A nanobody against a Bradyrhizobium calcium-binding protein

A surface built from glycine-rich loops and short strands poses a problem of mixed chemistry: exposed backbone, hydrocarbon side chains and carboxylates lie close together, and each pairs with a different kind of group. The target here, a calcium-binding protein from Bradyrhizobium, presents such a site to a nanobody. All structures in this account are modeled, and every effect on binding is a prediction drawn from them.

Target sequence: MTNQIGQDVITANGGSDQFNFVGFGSQAIINGPAHVDIVDHSTGLTVTVNSGNQIDTISGFGHDPLGVIDLANGAGNYHSVADIMSALRSDGHGGTVLALGSGPDAGSIDFVDAAISQLHASNFAIV

Starting nanobody: QVQLQESGGGLVQAGGSLRLSCAASGNTSGILLMGWYRQAPGKEREFVAAIRKRGATLYADSVKGRFTISRDNAKNTVYLQMNSLKPEDTAVYYCASGGLSYWGQGTQVTVSS

Co-folded model of the target and the binder:
Amino acid sequence: MTNQIGQDVITANGGSDQFNFVGFGSQAIINGPAHVDIVDHSTGLTVTVNSGNQIDTISGFGHDPLGVIDLANGAGNYHSVADIMSALRSDGHGGTVLALGSGPDAGSIDFVDAAISQLHASNFAIV
Amino acid sequence: QVQLQESGGGLVQAGGSLRLSCAASGNTSGILLMGWYRQAPGKEREFVAAIRKRGATLYADSVKGRFTISRDNAKNTVYLQMNSLKPEDTAVYYCASGGLSYWGQGTQVTVSS
Repeated sequence: MTNQIGQDVITANGGSDQFNFVGFGSQAIINGPAHVDIVDHSTGLTVTVNSGNQIDTISGFGHDPLGVIDLANGAGNYHSVADIMSALRSDGHGGTVLALGSGPDAGSIDFVDAAISQLHASNFAIV
Repeated sequence: QVQLQESGGGLVQAGGSLRLSCAASGNTSGILLMGWYRQAPGKEREFVAAIRKRGATLYADSVKGRFTISRDNAKNTVYLQMNSLKPEDTAVYYCASGGLSYWGQGTQVTVSS
């Protein structure tokens, strides 16, 4: 008897959408200038952010210790995880923001209910 | 797609040990996370342990210190070493690998007092 398990791969290429993850080892792929609300009620969500400036909001990430933000293809122009950690800033509302570039059109990731202290180096990778 | 094959369950006395295995086959290159859930009779499935391909682990509080999850990436296999077993560890143990919808078939672990 064979059971198949595939990864949930959600791709955002523009527009405004919300995606809820409640599973195990799912993946969200963010490709373009989109406003995507991610709700992470899962274990070990991987959010892949490809190059370019993007705006994303993630809730629940602070309660997913195995969650990972993969900055792919030069996203954010960070050269180390230490640089990512140093760039985390309060969003002024109890969450944390990571900029994905500079200038007025730069995107960001807003971890809307995760304080900086809930985010660790293991939650980020440059891929 | 991916197929999961669990093994290693059985009957054991309290205080004993078992080692569960879950081998993944098929298109395994995208598997970033593997782990174990369990379901006791009359209860909902609950998280036990997980391990990332890169090695980070997480354990449920109820098994921390007694269970160890490990991974052999060359074999696409995860292991759950269960020591100091208690009757409350009795459950069907399910391997999970990515996604919401799929589990292995489960392997029964029964811990007698």

Numbering runs sequentially along each chain and follows no antibody convention. At the outset, nanobody L33, Y37, A50 and A96 gather around target F24, while the CDR2 loop meets the target around G44 to T46 and P65 to D70. Every swap is made in the nanobody, and each variant is compared with the baseline, the best design so far.

For L58V, predicted binding is lower. This CDR2 leucine rests against target P65 and L66, and valine reaches the same pair. The shorter side chain may fill the space less well, though the contacts alone do not explain the loss.

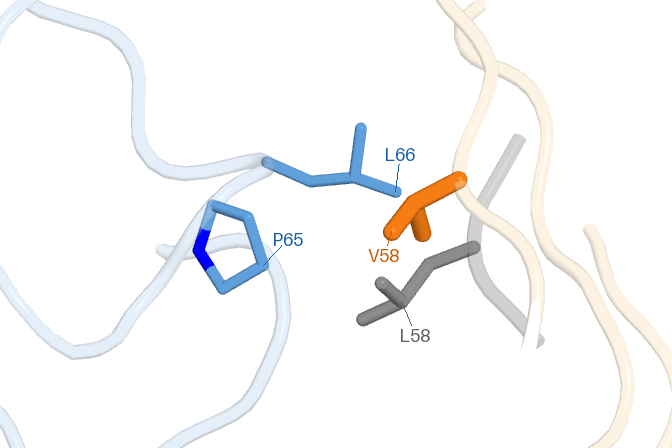
L58V beside target P65 and L66, with the old side chain gray, the new one orange and target residues blue. Each close-up shows one of several predicted models, with close polar atoms joined by dashes; some don't hold up in repeat predictions, and the text doesn't count them.

Under the G98F variant, interaction with the target is predicted to be strongly disfavored. The CDR3 glycine only grazes target I5 to Q7, F24 and G25, and with phenylalanine no reliable bound arrangement emerges. A large, rigid ring may be hard to accommodate here.

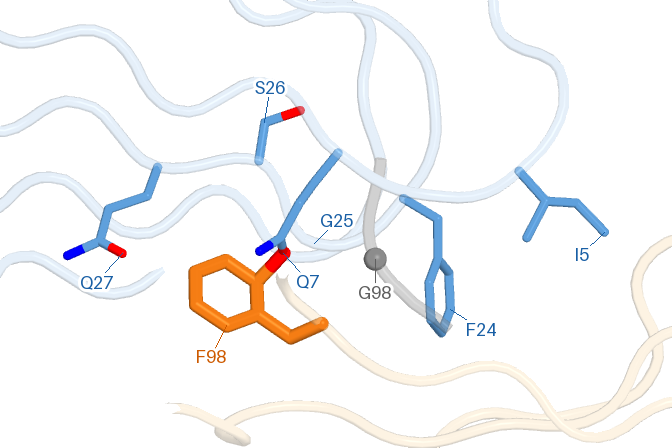
G98F with target I5, Q7 and F24 to Q27.

The S97D variant is expected to associate far less readily than the baseline. The CDR3 serine sits at the fringe of target F24, and aspartate leaves the placement of the nanobody uncertain. One plausible cause is the cost of stripping water from a carboxylate beside a nonpolar ring.

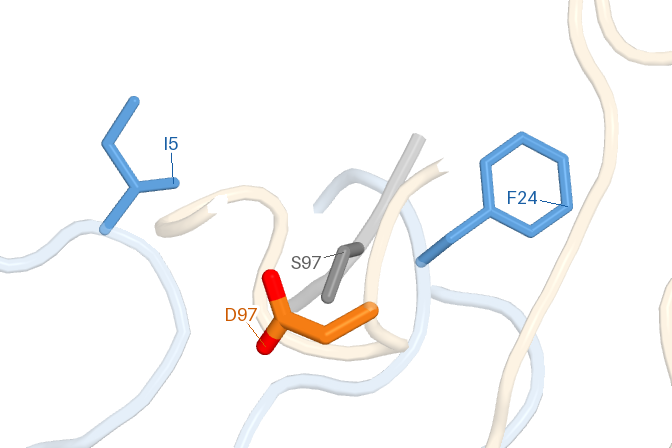
S97D near target I5 and F24.

Introduced together, R52L and G99L are a large predicted setback. R52 in CDR2 hydrogen-bonds to the backbone of target G44, L45 and L66 and to T46, and also lies against V68. G99 in CDR3 forms a backbone-to-backbone hydrogen bond with target F24. The variant has no dependable docked structure. A leucine side chain cannot supply arginine's hydrogen bonds, but this pair does not separate the effects of the two swaps.

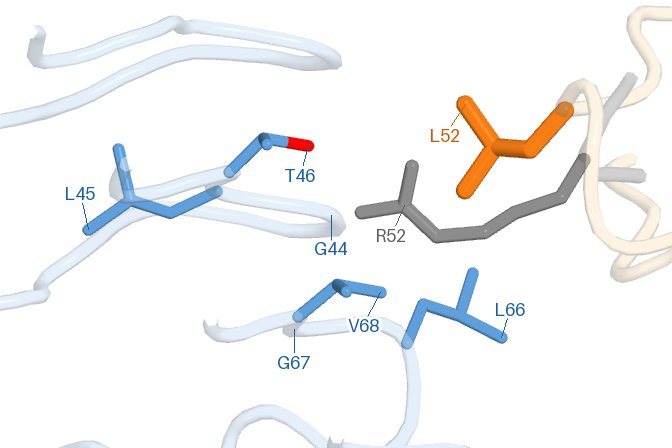
R52L with target G44 to T46 and L66 to V68.

With G99R, the nanobody may well bind much as before. The backbone bond to target F24 disappears and the arginine lies against target D8, without a salt bridge. The gain and loss perhaps cancel, and the swap is not kept.

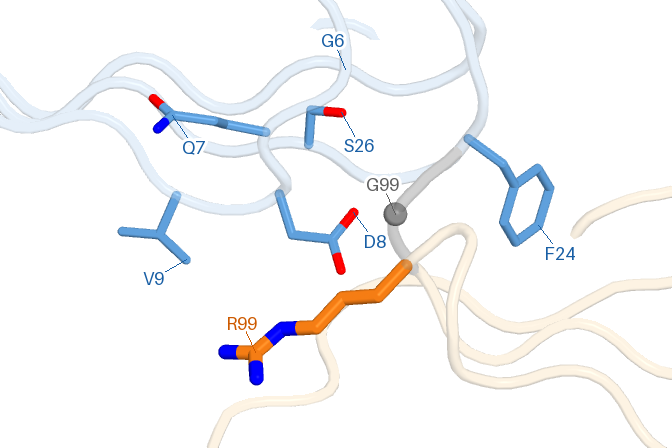
G99R with target G6 to V9, F24 and S26.

For L58W, modeled binding is lower. Tryptophan meets target P65 and L66, just as leucine and valine do. Since both a smaller and a larger side chain fall short, this nonpolar patch seems to select for shape.

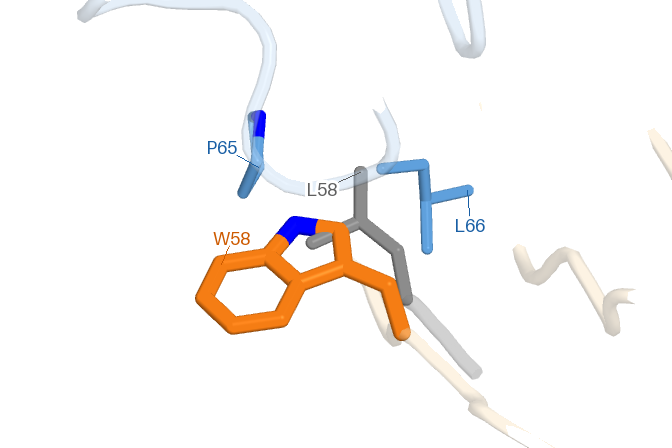
L58W beside target P65 and L66.

Under G98Q, the predicted interaction is essentially unaffected. Glutamine settles against target G25, where glycine makes only glancing contact, but adds no hydrogen bond. The position evidently has room for a flexible side chain.

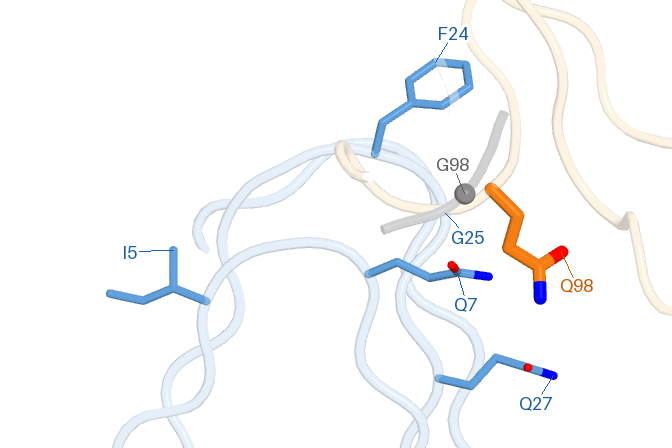
G98Q with target I5, Q7, F24, G25 and Q27.

The G98P variant is computed to associate about as readily as the baseline. Proline also leans on target G25. Its tolerance suggests that glycine's backbone freedom is dispensable, and that phenylalanine's difficulty lies in its bulk. Neither G98Q nor G98P is retained.

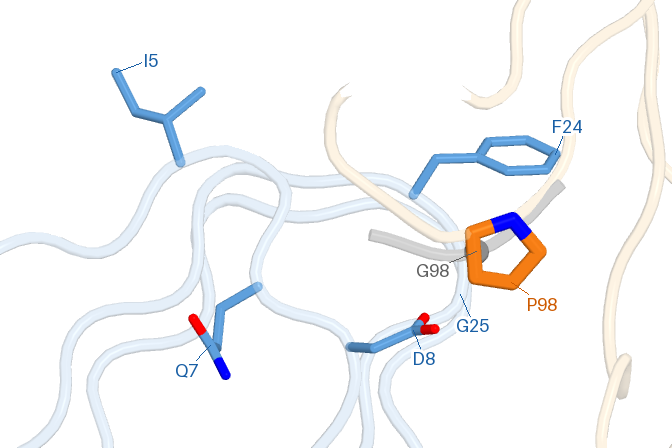
G98P with target I5, Q7, D8, F24 and G25.

Introduced alone, R52S is a severe predicted setback, yielding no convincing complex. Arginine's guanidinium group can donate hydrogen bonds in several directions, which suits the backbone of target G44, L45 and L66. Serine is probably too short to span them. Losing R52 could thus account for the earlier double swap's result, leaving the effect of G99L unknown.

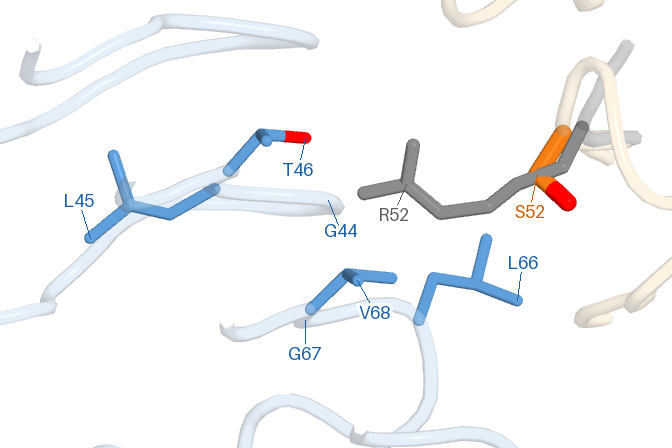
R52S with target G44 to T46 and L66 to V68.

With G30F, the nanobody is expected to bind about as before. The CDR1 glycine merely brushes target Q7. In the variant, the backbone at this position hydrogen-bonds to target Q27, but the ring finds no steady partner. The baseline is unchanged.

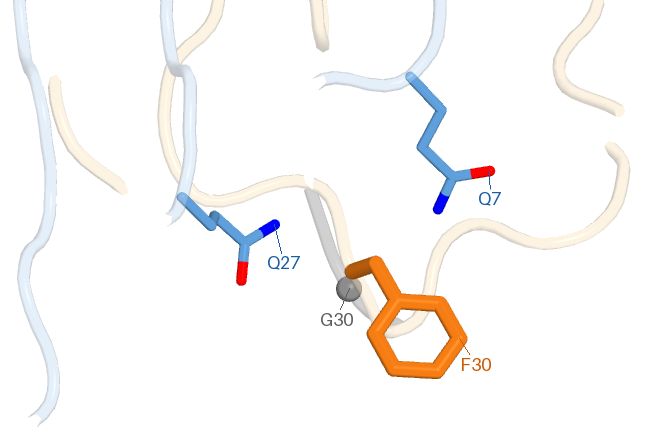
G30F near target Q7 and Q27.

For L32K, predicted binding is higher. The CDR1 leucine touches only target T46. Lysine keeps that contact, adds one with Q27 and forms a salt bridge with D70. It seems to suit this spot because its methylene chain preserves packing while its charged tip reaches the carboxylate. This variant becomes the baseline.

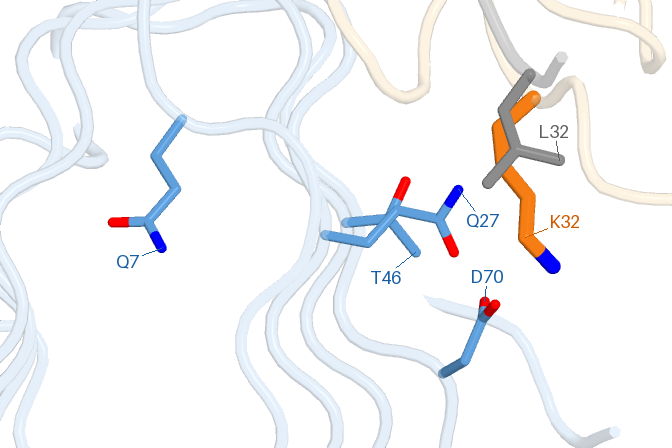
L32K with target Q7, Q27, T46 and D70.

Under L33I, the modeled interaction is favored. Leucine at this CDR1 position contacts target F24, G25, T43 and G44, whereas isoleucine contacts F24 and L66. Moving the branch point thus trades small, more polar neighbors for a hydrophobic one, which may give a better fit. Nanobody G99 also regains its backbone bond with F24, absent from the L32K model. The swap joins L32K in the baseline.

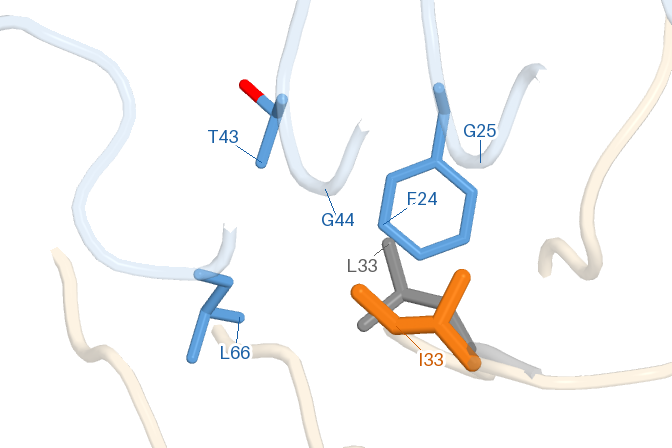
L33I with target F24, G25, T43, G44 and L66.

The R54Y variant is predicted to associate less readily than the baseline. This CDR2 arginine forms a salt bridge with target D70, and tyrosine makes no lasting contact. The carboxylate apparently benefits from a second positive partner even with nanobody K32 present.

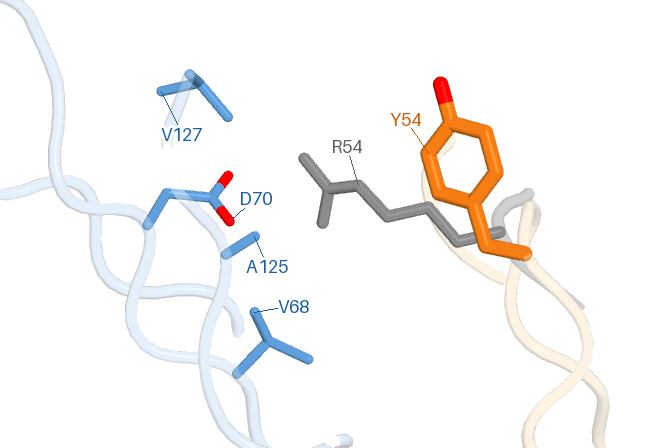
R54Y with target V68, D70, A125 and V127.

Introduced into this baseline, G99D is a large predicted setback. The glycine backbone here hydrogen-bonds to target D8 and F24, and with aspartate the model finds no trustworthy way to dock. Repulsion from D8 is a reasonable inference, consistent with arginine being tolerated at this position in the starting design.

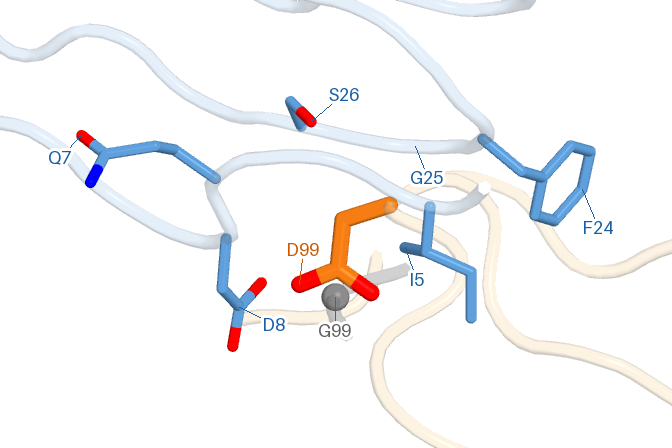
The G99D variant laid onto the earlier design's pose, with target I5, Q7, D8 and F24 to S26.

With L100V and Y102R together, the nanobody may well bind more tightly, according to the prediction. In CDR3, L100 lies against target G6 and Y102 skims target D8, yet neither replacement holds a steady contact. The differences appear nearby: nanobody G99 exchanges its backbone bond with target F24 for bonds to G25 and Q27, and S101 gains one to the backbone of target G6. Nanobody G30 loses a bond to Q27 that it makes in the baseline. The benefit seems indirect, perhaps a reseating of the loop, and cannot be assigned to either swap. Both are carried forward.

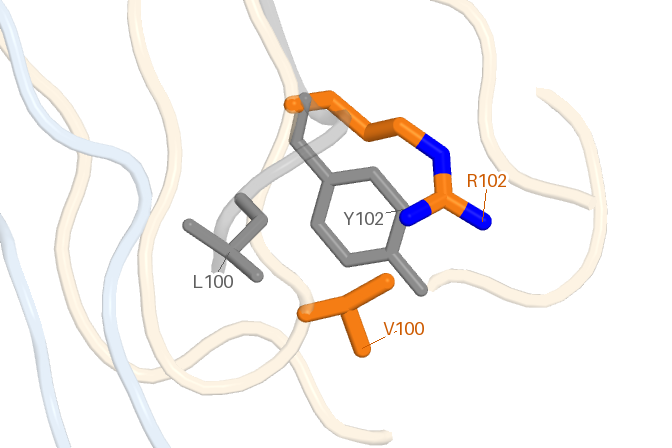
L100V and Y102R, with the old binder laid onto the new pose and no target residue close enough to be drawn.

For A50W with R52K, predicted binding is much lower, and no credible complex forms. In CDR2, A50 sits against target F24, while R52 holds its hydrogen-bond network. Tryptophan could crowd F24, and lysine keeps the charge but lacks arginine's broad spread of donors. Either or both may be responsible.

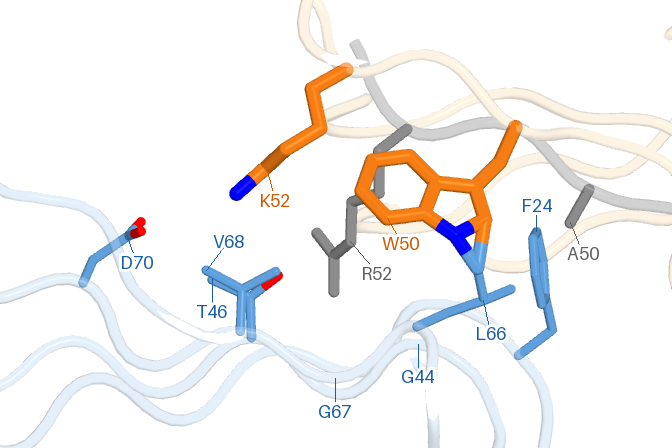
A50W and R52K with target F24, G44, T46, L66 to V68 and D70.

The best design overall carries L32K, L33I, L100V and Y102R. It is predicted to bind far better than the starting nanobody, and its interface is modeled with confidence.

Final sequence: QVQLQESGGGLVQAGGSLRLSCAASGNTSGIKIMGWYRQAPGKEREFVAAIRKRGATLYADSVKGRFTISRDNAKNTVYLQMNSLKPEDTAVYYCASGGVSRWGQGTQVTVSS

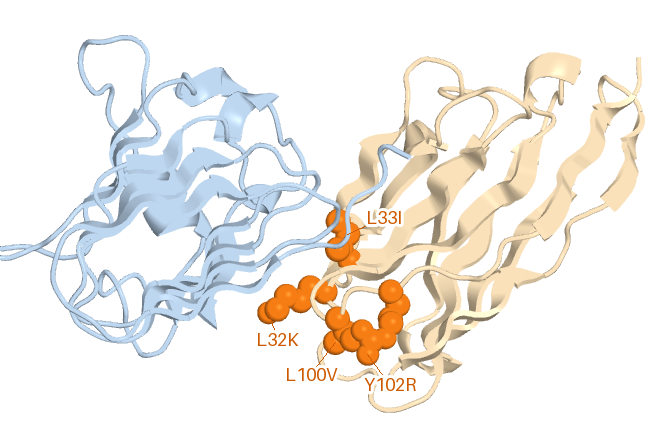
The whole final complex, with the target pale blue, the nanobody pale orange and side chains that differ from the start as orange spheres.

For this target, the predictions favor a close nonpolar enclosure of F24, supplied by nanobody I33, Y37, A50 and A96, and a leucine at 58 against target P65 and L66. They favor arginine at 52, bonding to target T46 and the backbone of G44, L45 and L66; every variant lacking it fares much worse. Target D70 is best met by two positive side chains, K32 and R54. In CDR3, G99 and S101 hydrogen-bond to target G25, Q27 and G6, an arrangement seen with V100 and R102 together, while framework F47 and W103 add packing on target T43 and I5. The same predictions argue against aspartate at nanobody positions 97 and 99, a bulky aromatic ring at 98, a smaller or larger side chain at 58, and giving up the charge at 54.